The target is a DUF6262 family protein from Lachnospiraceae, possibly just one domain of it: MMSKNISGLIKRNADLSAEKELNVKKALEKLKKSKKAFSVSEVCREAGVSRQYLHKHPDLLELVYKVSNTSSRSGKRNKDSMETHISILKATIREKDREIERLKRQHESNESYKEKYELAQAKIKELEMQLEEAYSLNLPTSL

The starting binder is a nanobody, numbered sequentially along its chain: QVQLQESGGGLVQPGGSLRLSCAASGTIIEIYNFGWYRQAPGKERELVASIRSNGKIVYAESVEGRFTISRDNVKNTLYLQMNSLKPEDTAMYYCRDNERNSWGQGTQVTVSS

Here is the predicted structure of the unmutated complex.
């Protein structure tokens, strides 16, 4: 019963989110076809969504800026939109750079553990050979 | 109204290549999610490849590594490059606007010796 209710709520929320995304895309298409410069605020009004909704969906916000930038001929509006797009891209680059550095550290740590494992295995094999040799030398004298 | 027109199908020998095109009008392929589907005689229509507006691509396992979906936003055209074709790839191929459920009329691909 509980899992059914949660599953149904999750599906309905996914449908509502998909509907909002589609409404943004329809608004974006309509505004682009008008060949007039438009802003993120105009897209939000046309689509019936909040700016907060777009900020929670960065891929969609990126699409809005990309399409808006290619449609605008106004120097001030086009410049402001491009500056905002550049700022978002710079933040994304910084985040990706931090993730790359984290993965590099993890890779180096894994290689260090791999080396330690190989050295330990080699030592175990050496000790096993020494033990077999000791038994072999003692077997003829003390069975 | 979204109108999708596929082209580039034909008869090809096994191991050959074809490039399908989907010319779109009444839509903007940069904004929406699109896909290629196929239907062999007597079988259900199945996804072959999809491309989202953000550039994310998905392939069916049976075609991964052999087929490449792409788009040209200037020409407003979706493509499917099909390499190393097999008889099992014989089907009618359809372009679809996945978000508005609009389909083209299809182009026939036949792989036979």
């Amino acid at each position: 019963m509980m899992s059914k209710n949660i599953s149904g709520l999750i599906k309905r929320n996914a449908d509502l989110s998909a509907e909002k995304e589609l409404n943004v895309k329809k608004a974006l298409e309509k505004l682009k076809k008008s060949k007039k410069a438009f802003s993120v605020s105009e897209v939000c009004r046309e689509a019936g969504v909040s700016r907060q909704y777009l900020h929670k969906h960065p891929d969609l916000l990126e699409l809005v800026y990309k399409v808006s930038n290619t449609s605008s001929r106004s120097g001030k509006r086009n410049k402001d939109s491009m500056e905002t797009h550049i700022s978002i891209l710079k933040a994304t680059i910084r985040e990706k750079d931090r993730e790359i550095e984290r993965l590099k550290r993890q890779h180096e740590s894994n290689e260090s553990y791999k080396e330690k494992y190989e050295l330990a295995q080699a030592k175990i094999k050496e000790l096993e050979m020494q033990l077999e040799e000791a038994y072999s030398l003692n077997l003829p004298t003390s069975l | 109204q979204v109108q999708l027109q596929e082209s580039g199908g034909g008869l090809v020998q096994p191991g050959g290549s074809l490039r399908l095109s989907c010319a779109a009008s009444g839509t903007i392929i940069e904004i929406y999610n699109f896909g290629w589907y196929r239907q062999a005689p007597g079988k259900e229509r199945e996804l072959v490849a999809s491309i989202r507006s953000n550039g994310k691509i998905v392939y069916a396992e049976s075609v991964e590594g052999r087929f490449t979906i792409s788009r040209d936003n200037v020409k407003n055209t979706l493509y499917l490059q099909m390499n190393s074709l097999k008889p099992e790839d014989t089907a009618m191929y359809y372009c679809r606007d996945n978000e508005r459920n609009s389909w083209g009329q299809g182009t026939q691909v036949t792989v036979s010796s």

All structures and changes in binding described here come from computation, not from measurement.

## Variant 1: R100K

The first swap, R100K in the binder's CDR3, is predicted to be advantageous. Arginine forms a salt bridge with the target's E29, and lysine keeps that bridge with a more compact charged tip. Elsewhere, the binder's Y32 loses its contact with target L22. A positive charge suits this acidic neighbor either way, and the contacts do not explain why lysine does better. The variant becomes the parent, the best design so far and the base for the next swap.

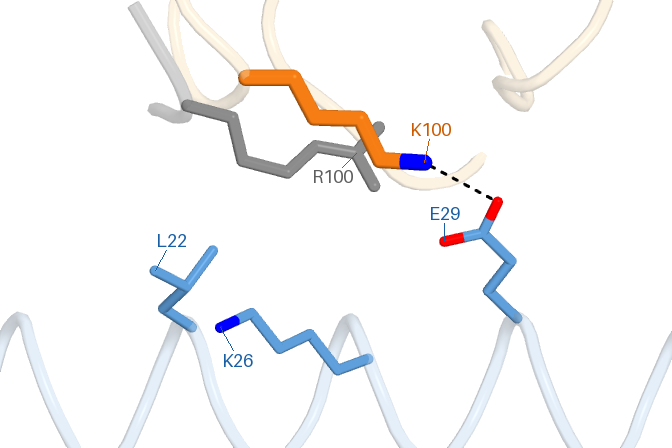
R100K near target L22, K26 and E29, with the old side chain in gray, the new one in orange and target residues in blue. Throughout, dashed lines are the polar contacts of just the one model drawn; the text counts only contacts that most of the models share.

## Variant 2: Y32K and N33P

Making Y32K and N33P together in CDR1 brings a large predicted loss. In the parent, the binder's Y32 lies against target K25 and E29 and hydrogen bonds to E29, while N33 hydrogen bonds to K25. The variant cannot be placed reliably on the target, so its contacts are unknown. Lysine may put an unwelcome charge beside K25, and proline both removes a polar side chain and constrains the backbone. Either could be responsible, and neither is kept.

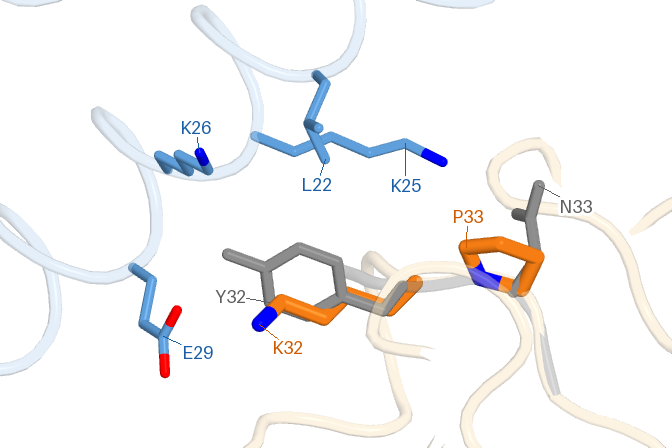
Y32K and N33P laid onto the parent's pose, with target L22, K25, K26 and E29.

## Variant 3: Y32F

With Y32F alone, computed binding goes up. Phenylalanine is tyrosine without the hydroxyl, so the hydrogen bond to target E29 disappears. The ring still rests against K25 and E29 and now reaches L22 as well. An unfavorable approach between the binder's R71 and the target's K66, both positive, also goes away.

Lysine and glutamate have carbon stems that can support a nonpolar ring, and that packing appears to matter more here than the hydrogen bond. F32 joins K100 in the parent.

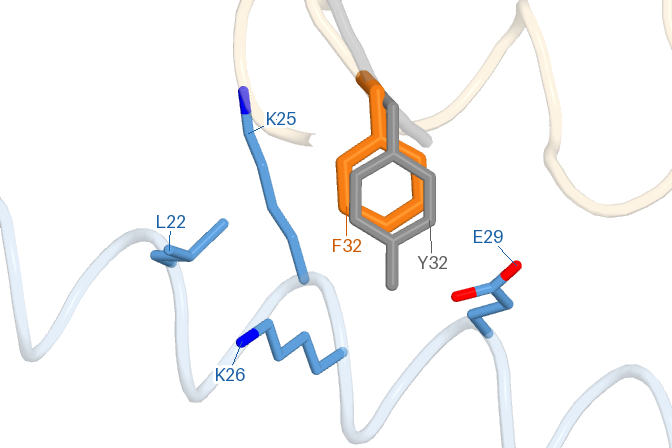
Y32F alongside target L22, K25, K26 and E29.

## Variant 4: I28D and N54Y

The pairing of I28D in CDR1 with N54Y in CDR2 is computed to be favorable. The binder's I28 makes nonpolar contact with target E29 and K32. Aspartate gives up E29 but stays against K32 and adds a salt bridge to it.

At binder position 54, asparagine touches and hydrogen bonds to target D59. The larger tyrosine spreads across D59, L60 and L63 and hydrogen bonds to E21 instead. Meanwhile, the binder's I31 loses a backbone hydrogen bond to K25. Both swaps look chemically sensible, and this variant alone cannot divide the credit. Both are carried forward.

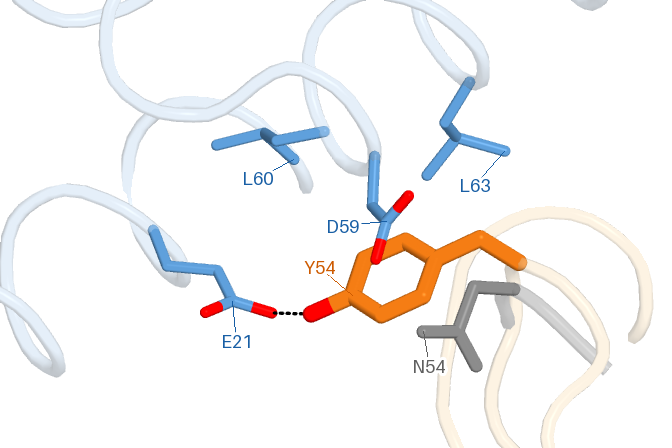
N54Y among target E21, D59, L60 and L63.

## Variant 5: Y54N

Reversing one of those swaps with Y54N leaves computed binding about level. The tyrosine's contacts with target E21, L60 and L63 vanish, and asparagine only grazes D59. However, the backbone hydrogen bond from the binder's I31 to target K25 returns, perhaps in compensation.

Since D28 holds up without the tyrosine, the previous gain probably comes mainly from I28D. More contacts do not necessarily make a better design. The parent keeps Y54.

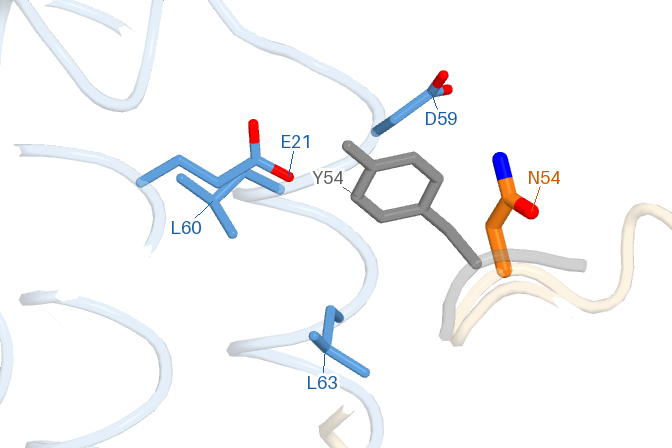
Y54N with target E21, D59, L60 and L63.

## Variant 6: K56R

K56R, in CDR2, is predicted to be tolerated, with no real change. Neither lysine nor arginine makes a lasting contact with the target. Trading one positive side chain for another away from the interface would be expected to do little, and the parent stays as it is.

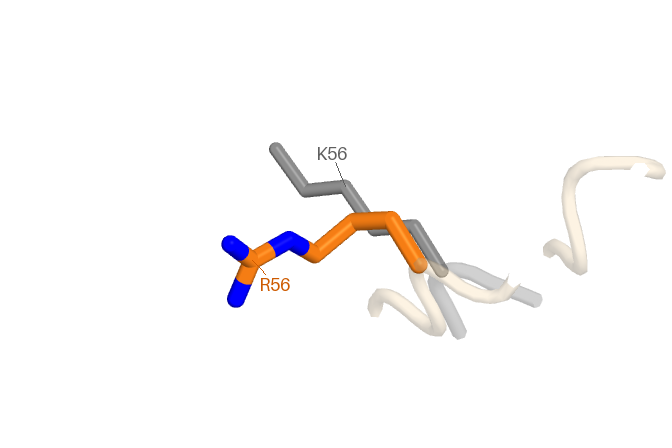
K56R, with no target residue near enough to draw.

## Variant 7: N33Y

The CDR1 swap N33Y is inferior by the score. The binder's N33 hydrogen bonds to target K25, whereas tyrosine finds no consistent partner. A short amide can offer its oxygen to the lysine from close by, and the much longer tyrosine presumably carries its polar group out of position. N33 stays.

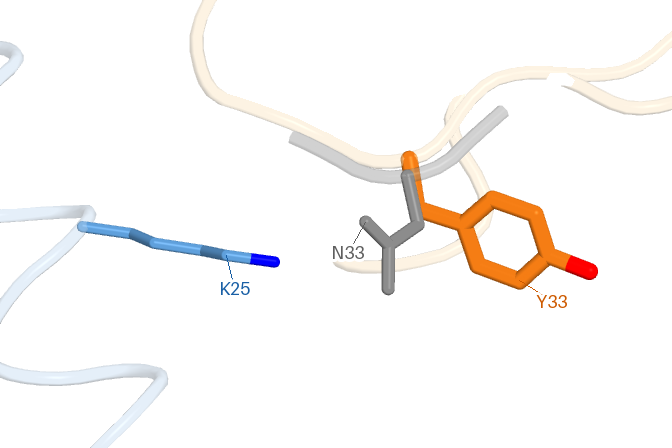
N33Y next to target K25.

## Variant 8: G26R

Computed binding holds roughly steady with G26R, at the start of CDR1. Glycine only brushes target E29, and so does arginine. Although the charges are complementary, no salt bridge forms, which suggests that being near an acidic residue is not enough. The swap is not adopted.

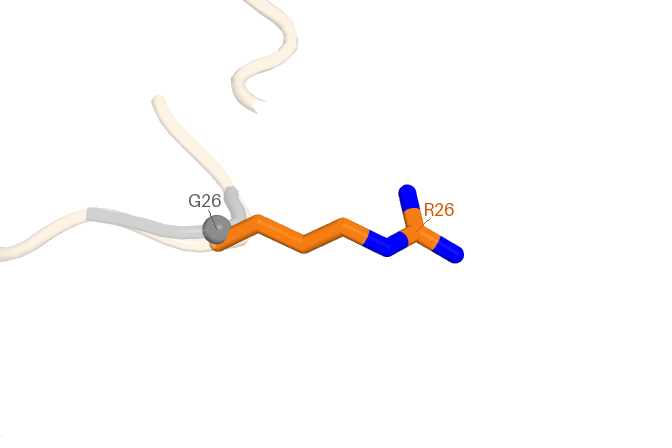
G26R with the parent laid onto the variant's pose and no target residue within drawing range.

## Variant 9: T27Y

One residue along, T27Y is predicted to be severely damaging. The binder's threonine has only a glancing contact with target E29, and tyrosine makes no stable contact at all. So small a difference does not explain so large a loss. The bulky ring might disturb the shape of CDR1, but that is conjecture. The parent retains T27.

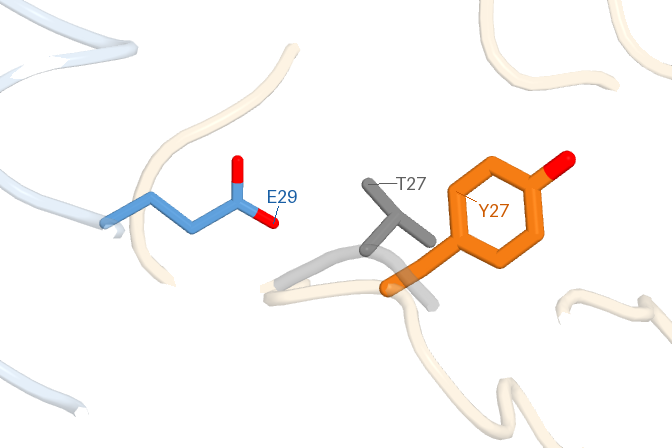
T27Y near target E29.

## Variant 10: S53T and K100R

When S53T in CDR2 is combined with K100R in CDR3, computed binding goes down. Like serine, threonine hydrogen bonds to target K25 and sits against L63. Like lysine, arginine bridges to E29. The contacts therefore offer no explanation.

K100R undoes the favorable first swap and may account for the loss, but the effect of threonine's extra methyl group cannot be separated from it. Both swaps are dropped.

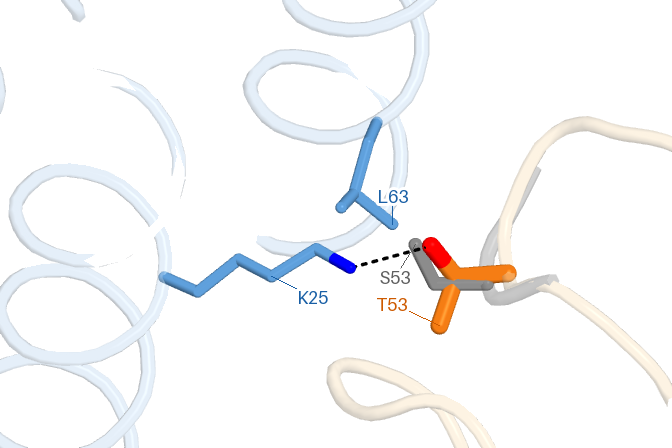
S53T with target K25 and L63.

## Variant 11: R52K

R52K in CDR2 comes out essentially neutral in the prediction. The binder's R52 forms a salt bridge with target E21 in the starting design, but in the current parent it has only a marginal contact there. Lysine has no persistent contact, so there seems to be little left to lose. The parent is unchanged.

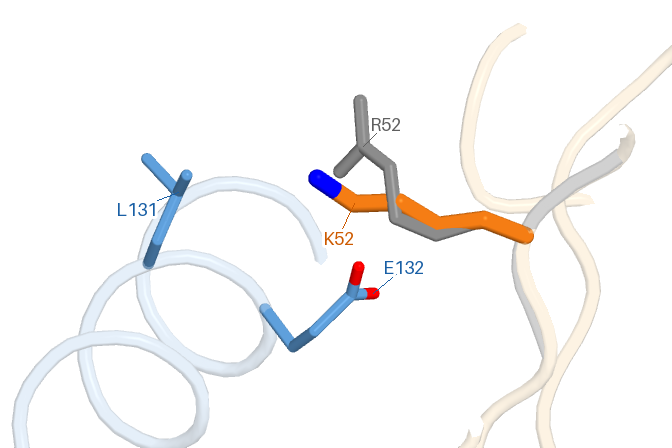
R52K with the parent laid onto the variant's pose, showing target L131 and E132.

## Variant 12: I31Q

A large predicted loss follows I31Q, in the middle of CDR1. The binder's I31 nestles against target L28 and the neighboring K25 and E29. With glutamine, no trustworthy binding arrangement emerges. The likely reason is that a branched, nonpolar side chain suits this spot, while a polar amide would have to shed water without finding good partners. I31 remains.

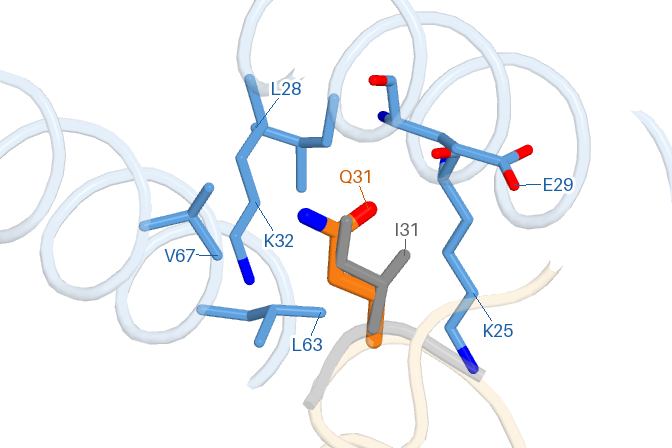
I31Q laid onto the parent's pose, among target K25, L28, E29, K32, L63 and V67.

## Variant 13: E30A and F32Y

The two CDR1 swaps E30A and F32Y are computed to be unfavorable together. In the parent, the binder's E30 forms a salt bridge with target K32 and leans against V67. Alanine loses both and only skims target K32 and L63. Tyrosine at binder position 32 keeps the ring's contacts with K25 and E29, adds L22 and restores the hydrogen bond to E29. The binder also shifts on the target.

Losing the salt bridge is a plausible cost, but F32Y reverses an earlier gain, so alanine cannot be singled out. Neither swap is kept.

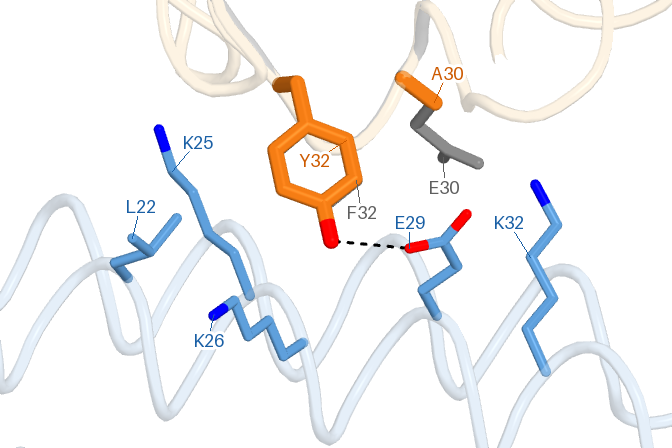
F32Y and E30A with the parent laid onto the variant's pose, showing target L22, K25, K26, E29 and K32.

## Variant 14: G26A and N33S

G26A with N33S, again both in CDR1, gives a predicted loss. Alanine, like glycine, hardly meets target E29. Serine replaces the asparagine's hydrogen bond to K25 with a faint contact, perhaps because it is too short.

Binder position 26 has already tolerated arginine, and N33Y also lost this hydrogen bond and fell behind. That makes N33S the likelier cause, though it is not tested alone. The parent stands.

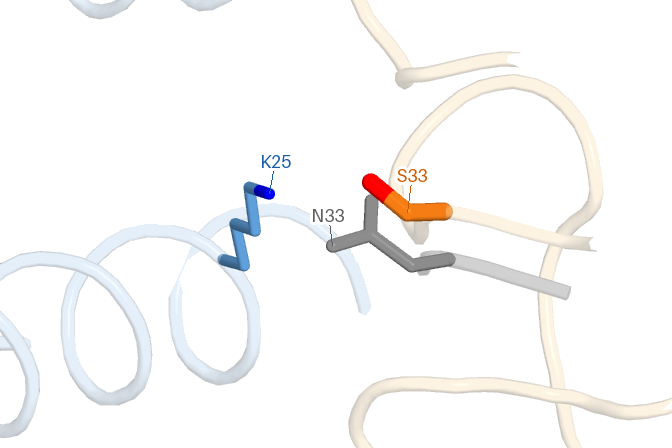
N33S beside target K25.

## Variant 15: S53Q

In CDR2, S53Q is predicted to be damaging. Glutamine preserves the serine's hydrogen bond to target K25 and its contact with L63, and it adds a hydrogen bond to E21. The contacts alone do not account for the loss. Fitting and immobilizing a longer side chain may cost more than the extra bond returns. S53 is retained.

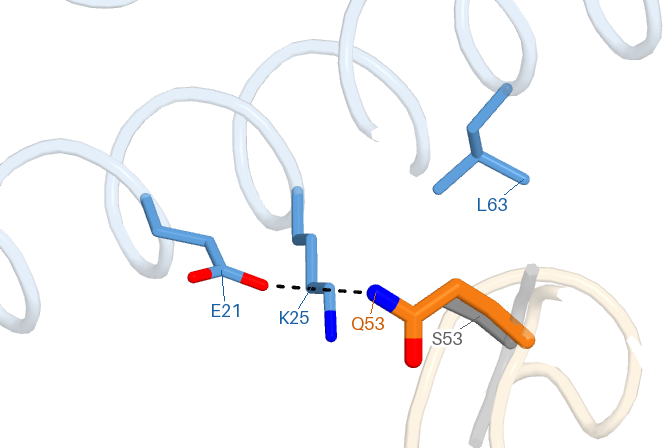
S53Q with target E21, K25 and L63.

## Variant 16: F32W and E99V

Computed binding goes down with F32W in CDR1 and E99V in CDR3. Tryptophan covers more of the target than phenylalanine, adding L22, K26 and a hydrogen bond to E29. The binder's E99 lies against target K25 and forms a salt bridge with it, although it is also close to the like-charged E21. Valine removes both the attraction and the repulsion, and only just reaches L22. The binder's N33 loses its hydrogen bond to K25 too.

Stripping two polar partners from K25 may outweigh the larger ring's contacts, but the two swaps cannot be judged separately. Both are set aside.

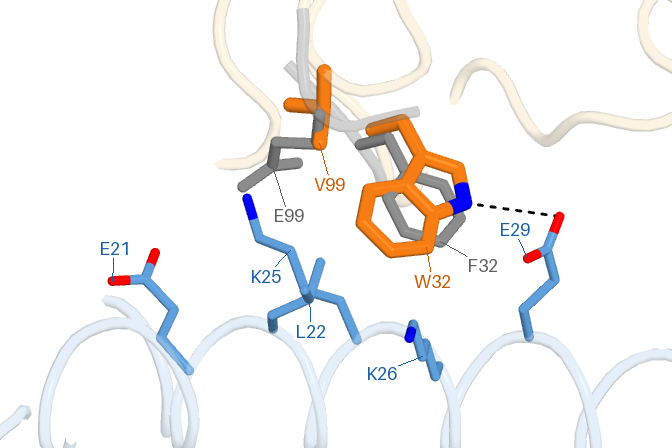
F32W and E99V with target E21, L22, K25, K26 and E29.

## Variant 17: I31Y

The CDR1 swap I31Y is far inferior by the score. Isoleucine's fit against target K25, L28 and E29 gives way to a complex that cannot be modelled with confidence. Tyrosine is larger and flatter, and like glutamine it has a polar tip. The two results suggest that this site needs a compact, nonpolar side chain. The parent keeps I31.

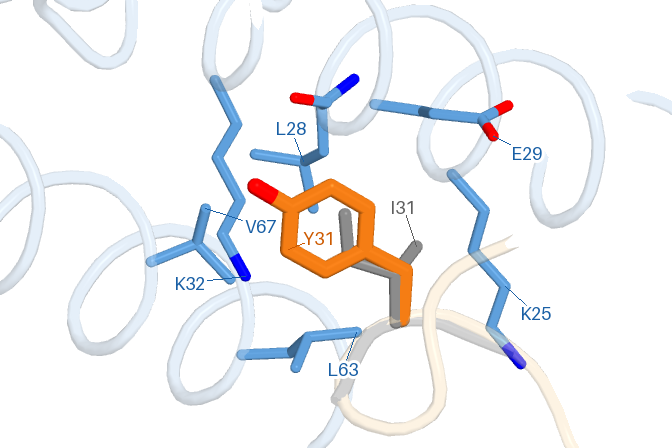
I31Y laid onto the parent's pose, among target K25, L28, E29, K32, L63 and V67.

## What the target wants

The best design overall is variant 4, carrying I28D, Y32F, N54Y and R100K. Its predicted binding is far better than the starting nanobody's, and its interface is modelled with moderate confidence.

Its sequence is: QVQLQESGGGLVQPGGSLRLSCAASGTDIEIFNFGWYRQAPGKERELVASIRSYGKIVYAESVEGRFTISRDNVKNTLYLQMNSLKPEDTAMYYCRDNEKNSWGQGTQVTVSS

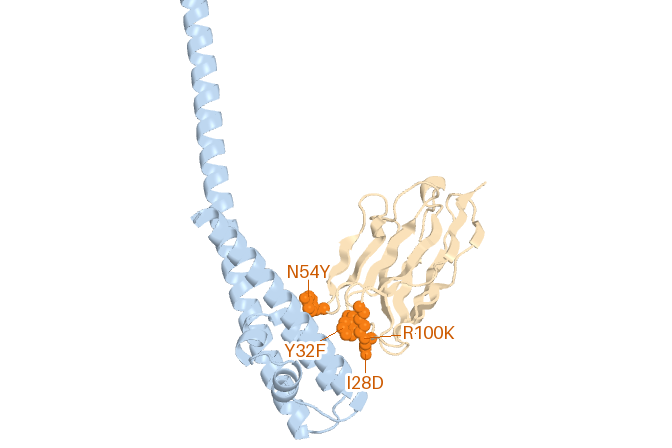
The whole final complex, with the target in pale blue, the binder in pale orange and side chains that differ from the start as orange spheres.

The predictions favor a nonpolar center ringed by well-placed polar groups, set against the target's helices. At the center, the binder's I31 meets target K25, L28 and E29, and the plain aromatic ring of F32 lies over K25 and E29. Target K25 is best served by keeping the binder's N33 and small S53 as hydrogen bond partners, and probably E99 as a countercharge. Acidic residues at binder positions 28 and 30 pair with target K32, while target E29 takes a positive partner at binder position 100, preferably lysine.

There is more freedom at binder positions 26, 52, 54 and 56, where the single swaps tried make little predicted difference. The predictions argue against polar or bulky residues at binder position 31, tyrosine at 27, replacing the asparagine at 33 and lengthening the side chain at 53, even when that adds a hydrogen bond.